The target is Plasmid replication protein RepL domain-containing protein, from Alphaproteobacteria.

Target sequence: MSRRKHPGKPHKRDRGQYVGLPYAMLRHPAFMALSSDAVRVLIQMHLGFHGMNNGQISFSTRQAMQCLQSGSERAKRALDQLQVTGFIVCHAQSSFTMKTKKAREWEITFRPMPNGPPSHLWKKNDGSISATDGSQYGTDE

Starting nanobody binder, numbered sequentially: DVQLVESGGGLVQPGGSLRLSCAASESSFRKNSMAWYRQGPGEQRELVAVIFSDGSTSYADSVKGRFTISRDNAKNMVYLLMSNLRPEDTAVYYCNRNIRGPWGQGTQVTVSS

This is the structural model for those sequences.
Amino acid sequence: MSRRKHPGKPHKRDRGQYVGLPYAMLRHPAFMALSSDAVRVLIQMHLGFHGMNNGQISFSTRQAMQCLQSGSERAKRALDQLQVTGFIVCHAQSSFTMKTKKAREWEITFRPMPNGPPSHLWKKNDGSISATDGSQYGTDE
Amino acid sequence: DVQLVESGGGLVQPGGSLRLSCAASESSFRKNSMAWYRQGPGEQRELVAVIFSDGSTSYADSVKGRFTISRDNAKNMVYLLMSNLRPEDTAVYYCNRNIRGPWGQGTQVTVSS
């Protein structure tokens, strides 16, 4: 006699939230050139997007370090790549009446702003930009 | 915050070279990644080259092997050495640390046969 399915199975798989990444963006050379670190950071930052909070997404360098399991140099580089290529924008700190200092706040440019459509600044990058070498730098301080 | 002043553009024949310069304040420049962008006639502004704060560099495929980005942190300067220039490199060139701006005036590069 066949065994009956156990009671208690969730009768509907919990609706998981997801990160929606537009196919047009994923196929674009600007996205394909992002380092694996930058892509991982972008996805982790997107977990803080809740539909109406673009431009106010909290995400610190420390969170990027945790996500990459790295030191601050790799984390900063990932955040910097995302900024110069136009996938994220750092907004000025906009806290008012509160005394609490917040982490920097971010816009994800392929998502809508509370007051308008996505800026899609990443489309202004025509080609592949990837880290290749450091042969041209001087001593940094 | 601080003005970004690009210079070094000009008219050059195909195959020629130019060196662009970008002067920035210490607060805009120090410990930040810096990039060159360009905007050709009737086109959107696009990323050309990046020098990261750790000194590593990255280039758009269209300029790789022909352009070299560098920086002098003591002078708060970033440079773009452009070699083997082509007509399609004709654009206004801008430096910045992000694509949003604010932007300087830029420097015009014209490559004309």

All structures and binding effects here are computed predictions, not laboratory measurements.

## Design 1

Problem: Is p.Phe52Leu + p.Gly55Ala predicted to weaken or strengthen association with the target?

Solution: It greatly weakens the predicted association. In the parent sequence's CDR2, Phe52 rests against the target's helical Arg77, Asp80 and Gln81, while Gly55 grazes target Tyr137. The variant has no reliable pose. Leucine may cover the helix less well than a flat ring, but neither substitution is tested alone.

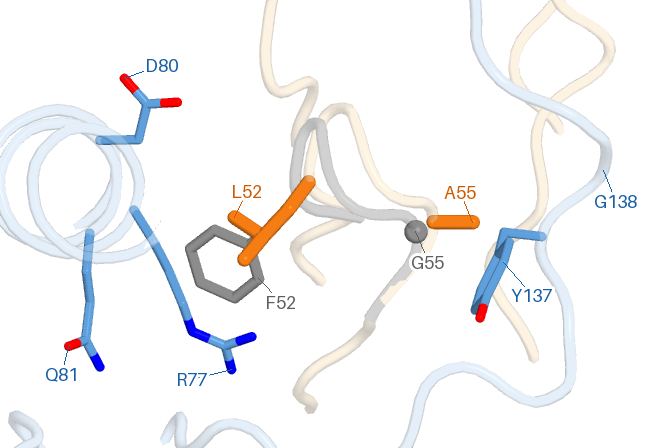
p.Phe52Leu + p.Gly55Ala on the parent's pose near target Arg77, Asp80, Gln81 and Tyr137, with old side chains gray, new ones orange and target residues blue. Each close-up shows one of several predicted models, with close polar atoms joined by dashes; only those that persist from model to model count as bonds in the text.

## Design 2

Problem: Is p.Arg100Tyr a stronger binder in the model?

Solution: No, it is predicted to bind about as well. Arg100, in CDR3, lies against target Val89 and Leu121 and forms a salt bridge with target Glu107. Uncharged tyrosine only brushes target Ser35 and Gln81, in a different pose. These contacts don't explain the even result, and the parent stays.

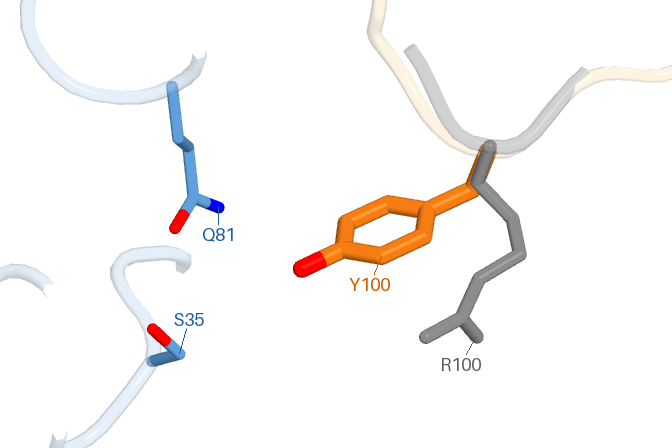
p.Arg100Tyr near target Ser35 and Gln81, with the old binder laid onto the new pose.

## Design 3

Problem: Do the predictions argue for avoiding p.Asp54Asn + p.Thr57Leu?

Solution: Yes, predicted binding drops sharply. In CDR2, Asp54 forms a salt bridge with target Arg77, despite sitting near the like-charged target Glu73. Thr57 makes a backbone-to-backbone hydrogen bond with target Thr132. The variant finds no dependable pose. Losing the negative charge is a plausible cause, though leucine could contribute.

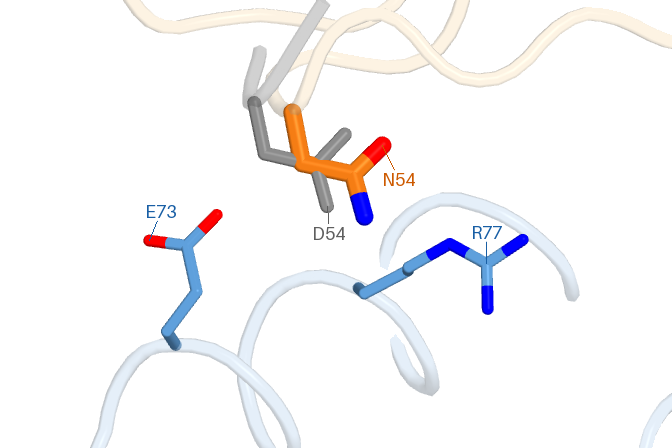
p.Asp54Asn beside target Glu73 and Arg77.

## Design 4

Problem: Does p.Arg30Val + p.Thr57Asn compromise predicted binding relative to the parent sequence?

Solution: No, it roughly matches it. Arg30, in CDR1, gives up its salt bridge with target Glu141, and position 57 its backbone bond with target Thr132. Neither replacement makes a lasting contact. Binder Lys31 also loses its backbone bond to target Lys76, and Arg100 leaves target Val89. These contacts appear dispensable, but the parent is kept.

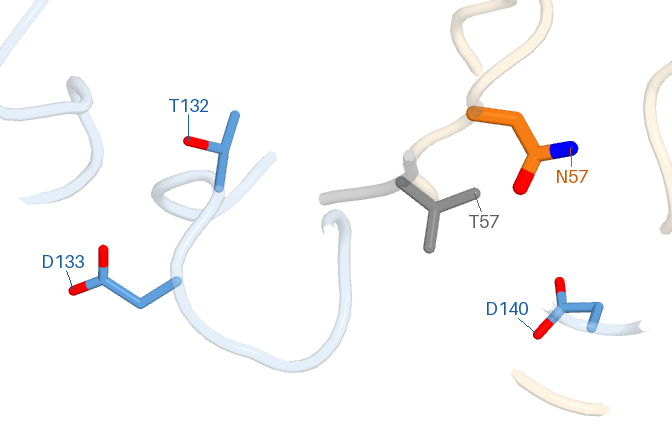
p.Thr57Asn near target Thr132, Asp133 and Asp140.

## Design 5

Problem: Evaluate p.Ser53His + p.Tyr59Asn: is it a better, worse or equivalent predicted binder?

Solution: A worse predicted binder. In CDR2, Ser53 lightly touches target Lys76 and Asp80, and Tyr59 skims target Ser128, Ile129 and Ser130. The pose changes, leaving His53 without a steady partner and Asn59 just reaching target Cys90. Histidine may be too bulky beside the helix, but the two effects cannot be separated.

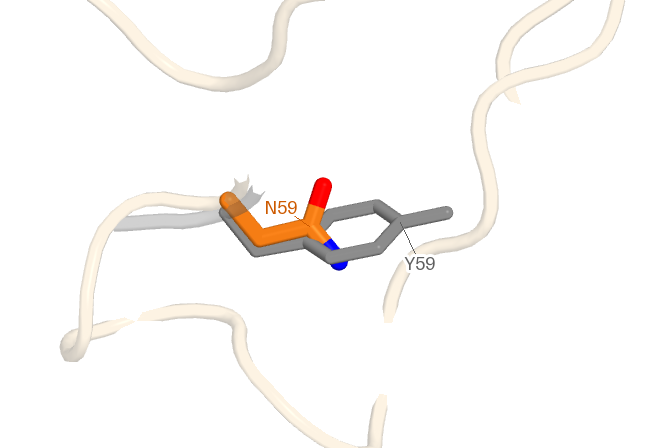
p.Tyr59Asn, with the old binder laid onto the new pose and no target residue close enough to draw.

## Design 6

Problem: Does p.Ser53Pro weaken or strengthen the modelled association?

Solution: It weakens it. Serine's light contact with target Lys76 and Asp80 gives way to an uncertain pose. Proline restricts the backbone and lacks an amide hydrogen, so it may distort CDR2.

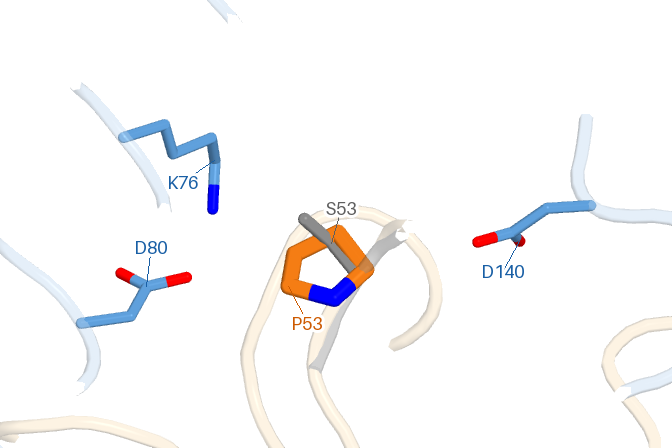
p.Ser53Pro on the parent's pose, near target Lys76, Asp80 and Asp140.

## Design 7

Problem: Is p.Ala35Ser expected to be a stronger binder?

Solution: No, it is predicted to be far weaker. Ala35, in CDR1, sits against target Val84, as do binder Leu47 and Val50. With serine, no trustworthy pose emerges. A hydroxyl is probably costly to bury in this nonpolar cluster.

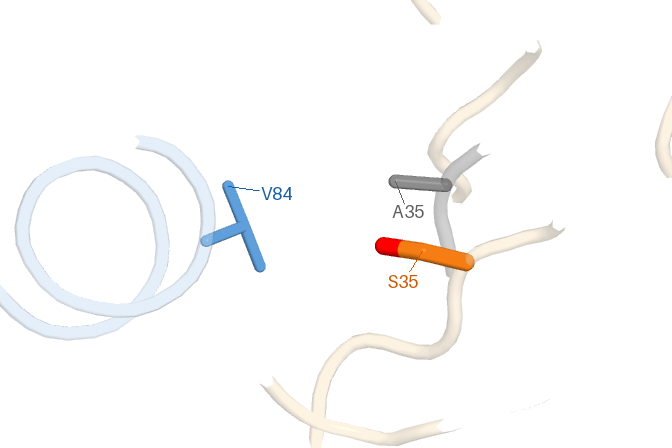
p.Ala35Ser beside target Val84.

## Design 8

Problem: Should p.Thr57Gln be avoided on the strength of the predictions?

Solution: Not necessarily; its predicted effect is neutral. The CDR2 backbone bond to target Thr132 disappears, glutamine finds no stable partner, and binder Ser58 slips off target Ile129. As with asparagine, a polar replacement seems tolerated without adding anything, so the parent stays.

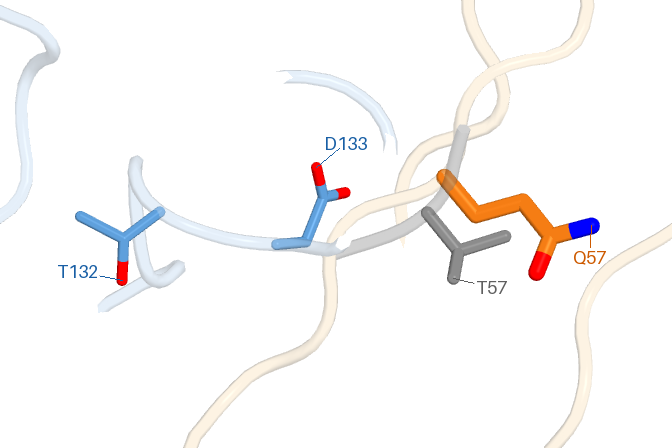
p.Thr57Gln near target Thr132 and Asp133.

## Design 9

Problem: Does p.Ser53Ala compromise modelled binding?

Solution: No, it is about level with the parent sequence, which is retained. The faint contacts with target Lys76 and Asp80 vanish, the pose shifts, and binder Asn98 settles against target Gln83. Read with histidine and proline, this suggests that a small residue and an unrestricted backbone matter more here than the hydroxyl.

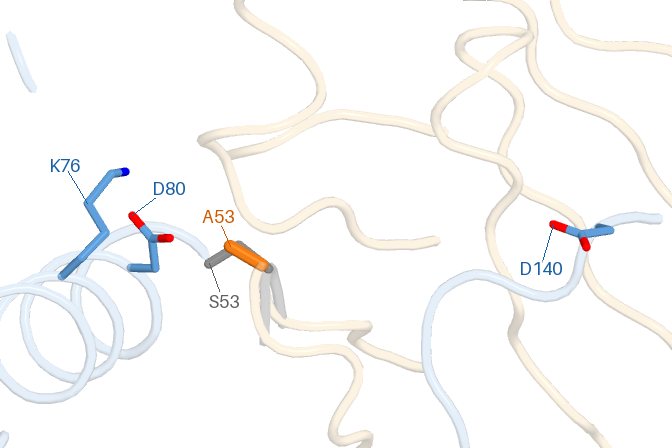
p.Ser53Ala near target Lys76, Asp80 and Asp140.

## Design 10

Problem: Evaluate p.Ser58Phe: is predicted binding better, worse or equivalent?

Solution: Far worse. Ser58, in CDR2, nestles against target Ile129 and Ser130 and hydrogen-bonds to the backbone of target Ser130 and Ala131. The variant cannot be placed with confidence. Phenylalanine has no hydroxyl for such bonds and probably crowds this target loop.

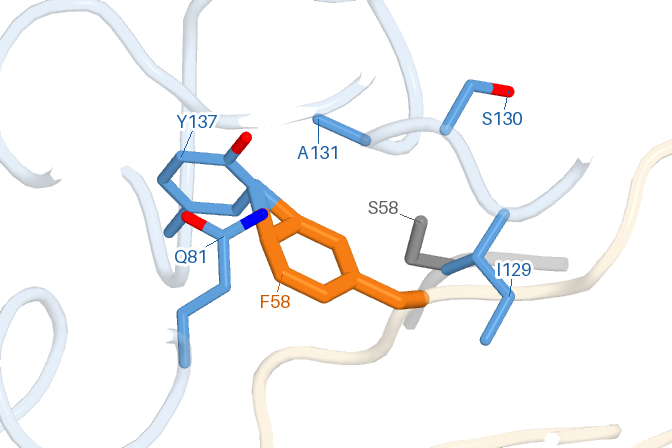
p.Ser58Phe near target Gln81, Ile129, Ser130, Ala131 and Tyr137.

## Design 11

Problem: Is p.Ser33Asn + p.Tyr59Arg expected to weaken or strengthen association?

Solution: It is expected to weaken it greatly. Ser33, in CDR1, touches and hydrogen-bonds to target Asp80, while Tyr59 only skims the target loop from Ser128 to Ser130. No reliable pose remains. Asparagine may fit the helix poorly, or arginine may disturb CDR2; the pair cannot tell us which.

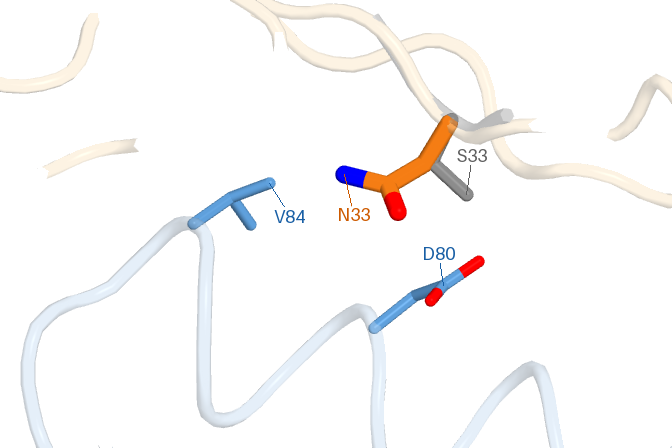
p.Ser33Asn on the parent's pose, beside target Asp80 and Val84.

## Design 12

Problem: Is p.Ser33Tyr + p.Gly55Leu predicted to be a stronger binder?

Solution: Yes, it is predicted to be stronger, and it becomes the parent sequence. Position 33 trades its hydrogen bond with target Asp80 for a ring lying across target Asp80, Gln83 and Val84. Where Gly55 grazed target Tyr137, leucine has no consistent contact. The pose shifts, and binder Arg100 gains a hydrogen bond to target Ser119. Binder Leu47, Phe52 and Ile99 lose touch with target Thr85, Gln81 and Lys124, respectively. Broader coverage of the helix may explain the gain, though neither substitution is isolated.

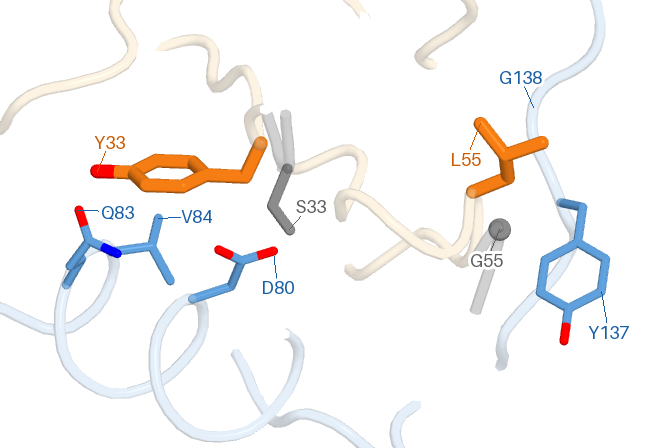
p.Ser33Tyr + p.Gly55Leu near target Asp80, Gln83, Val84, Tyr137 and Gly138.

## Design 13

Problem: Do the predictions warn against p.Asp54Tyr?

Solution: Yes, modelled binding falls below that of the new parent. Tyrosine lies against target Glu73 and Arg77 and hydrogen-bonds to the latter, but the salt bridge is gone. Binder Phe52 and Ser56 also lose their contacts with that arginine. Aspartate's charge seems to organize this cluster, which would also fit the asparagine result.

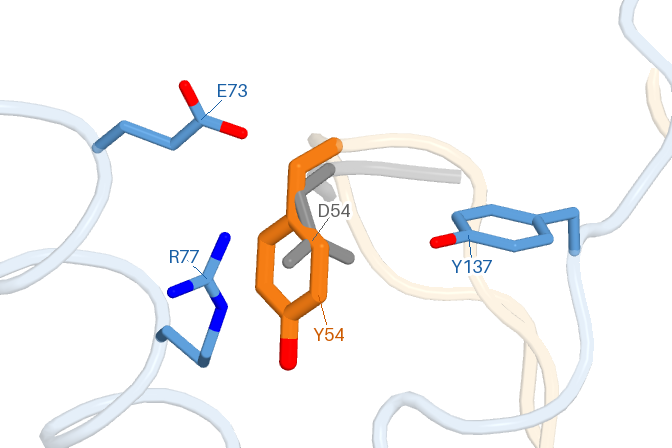
p.Asp54Tyr near target Glu73, Arg77 and Tyr137.

## Design 14

Problem: Does p.Ser53Thr + p.Asp54Tyr compromise predicted binding relative to the parent sequence?

Solution: Yes, it does. In the current parent, Ser53 hydrogen-bonds to target Asp80 through both backbone and side chain, whereas branched threonine scarcely reaches it. The pose shifts, and Tyr54 rests on target Glu73 and Arg77 without a salt bridge. Binder Phe52 and Ser56 again lose that arginine. Tyrosine alone was already unfavorable, so threonine's own effect is unclear.

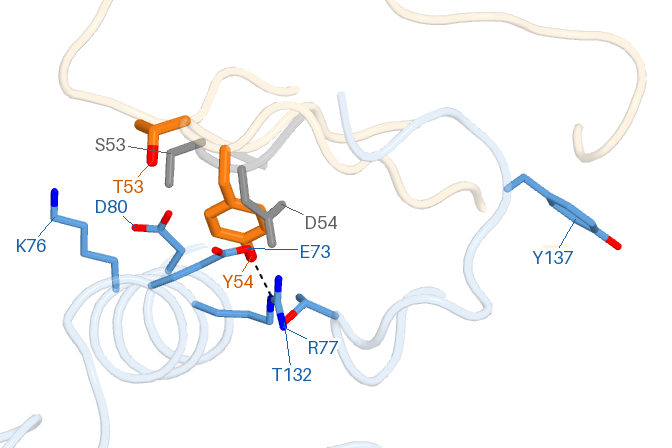
p.Ser53Thr + p.Asp54Tyr near target Glu73, Lys76, Arg77 and Asp80.

## Design 15

Problem: Evaluate p.Ile51Phe: is it a better, worse or equivalent binder in the model?

Solution: A better predicted binder, and it is carried forward. Ile51, in CDR2, has no lasting target contact, but phenylalanine reaches Gly138 and Asp140 in the target's tail. In the binder's framework, Arg71 gains a salt bridge with target Asp140, and Ala60 meets target Ile129. Against that, binder Asp61 nears the like-charged target Asp133, and Arg100 leaves target Leu121. The larger ring probably gives the tail a surface to settle on.

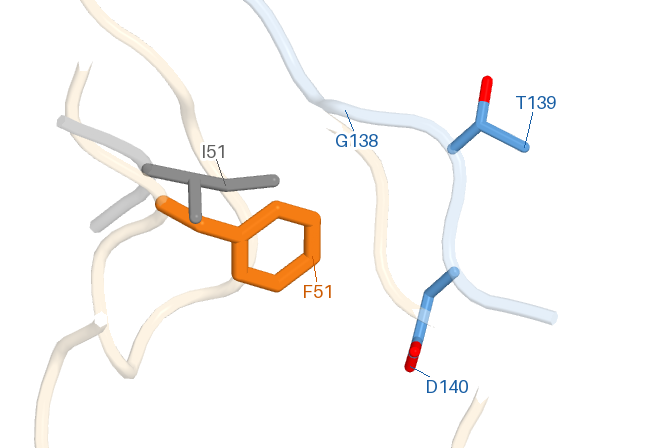
p.Ile51Phe beside target Gly138, Thr139 and Asp140.

## What the predictions favor

The best design carries p.Ser33Tyr + p.Ile51Phe + p.Gly55Leu. It is predicted to bind far better than the start, with moderate confidence in its interface.

Final sequence: DVQLVESGGGLVQPGGSLRLSCAASESSFRKNYMAWYRQGPGEQRELVAVFFSDLSTSYADSVKGRFTISRDNAKNMVYLLMSNLRPEDTAVYYCNRNIRGPWGQGTQVTVSS

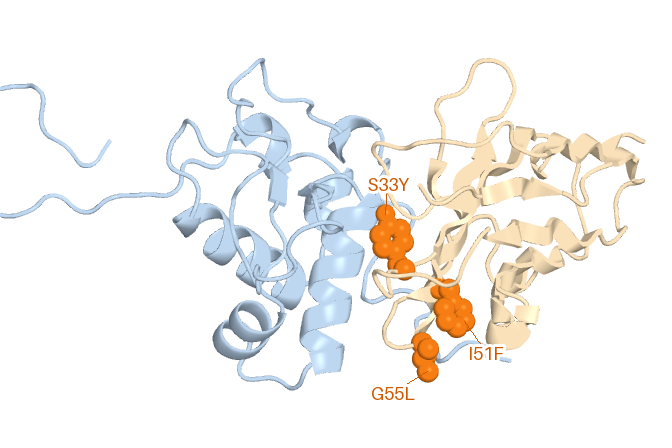
The final complex, with the target pale blue, the binder pale orange and side chains that differ from the start as orange spheres.

The predictions favor covering the target helix from Glu73 to Val84 with aromatic and nonpolar side chains. Binder Tyr33 and Phe52 supply the rings, while Leu47 and Val50 flank target Val84. Target Arg77 appears to want a negative charge at binder position 54, supported by Ser56. A small serine at binder position 53 suits target Asp80.

The target's tail offers a second surface. It favors an aromatic ring at binder position 51 and pairs with the backbones of binder Leu55, Thr57 and Arg71. Binder Lys64 and Arg71 meet target Asp133 and Asp140 with positive charges, although neither position was varied. Binder Arg100 keeps its salt bridge with target Glu107, but was replaceable in the starting design.

The predictions discourage removing the charge at binder position 54, or placing proline at 53, a hydroxyl at 35 or a bulky ring at 58, the last three tested only on the starting design. Replacing Phe52 or Tyr59 also calls for caution, though those substitutions fared poorly only in pairs.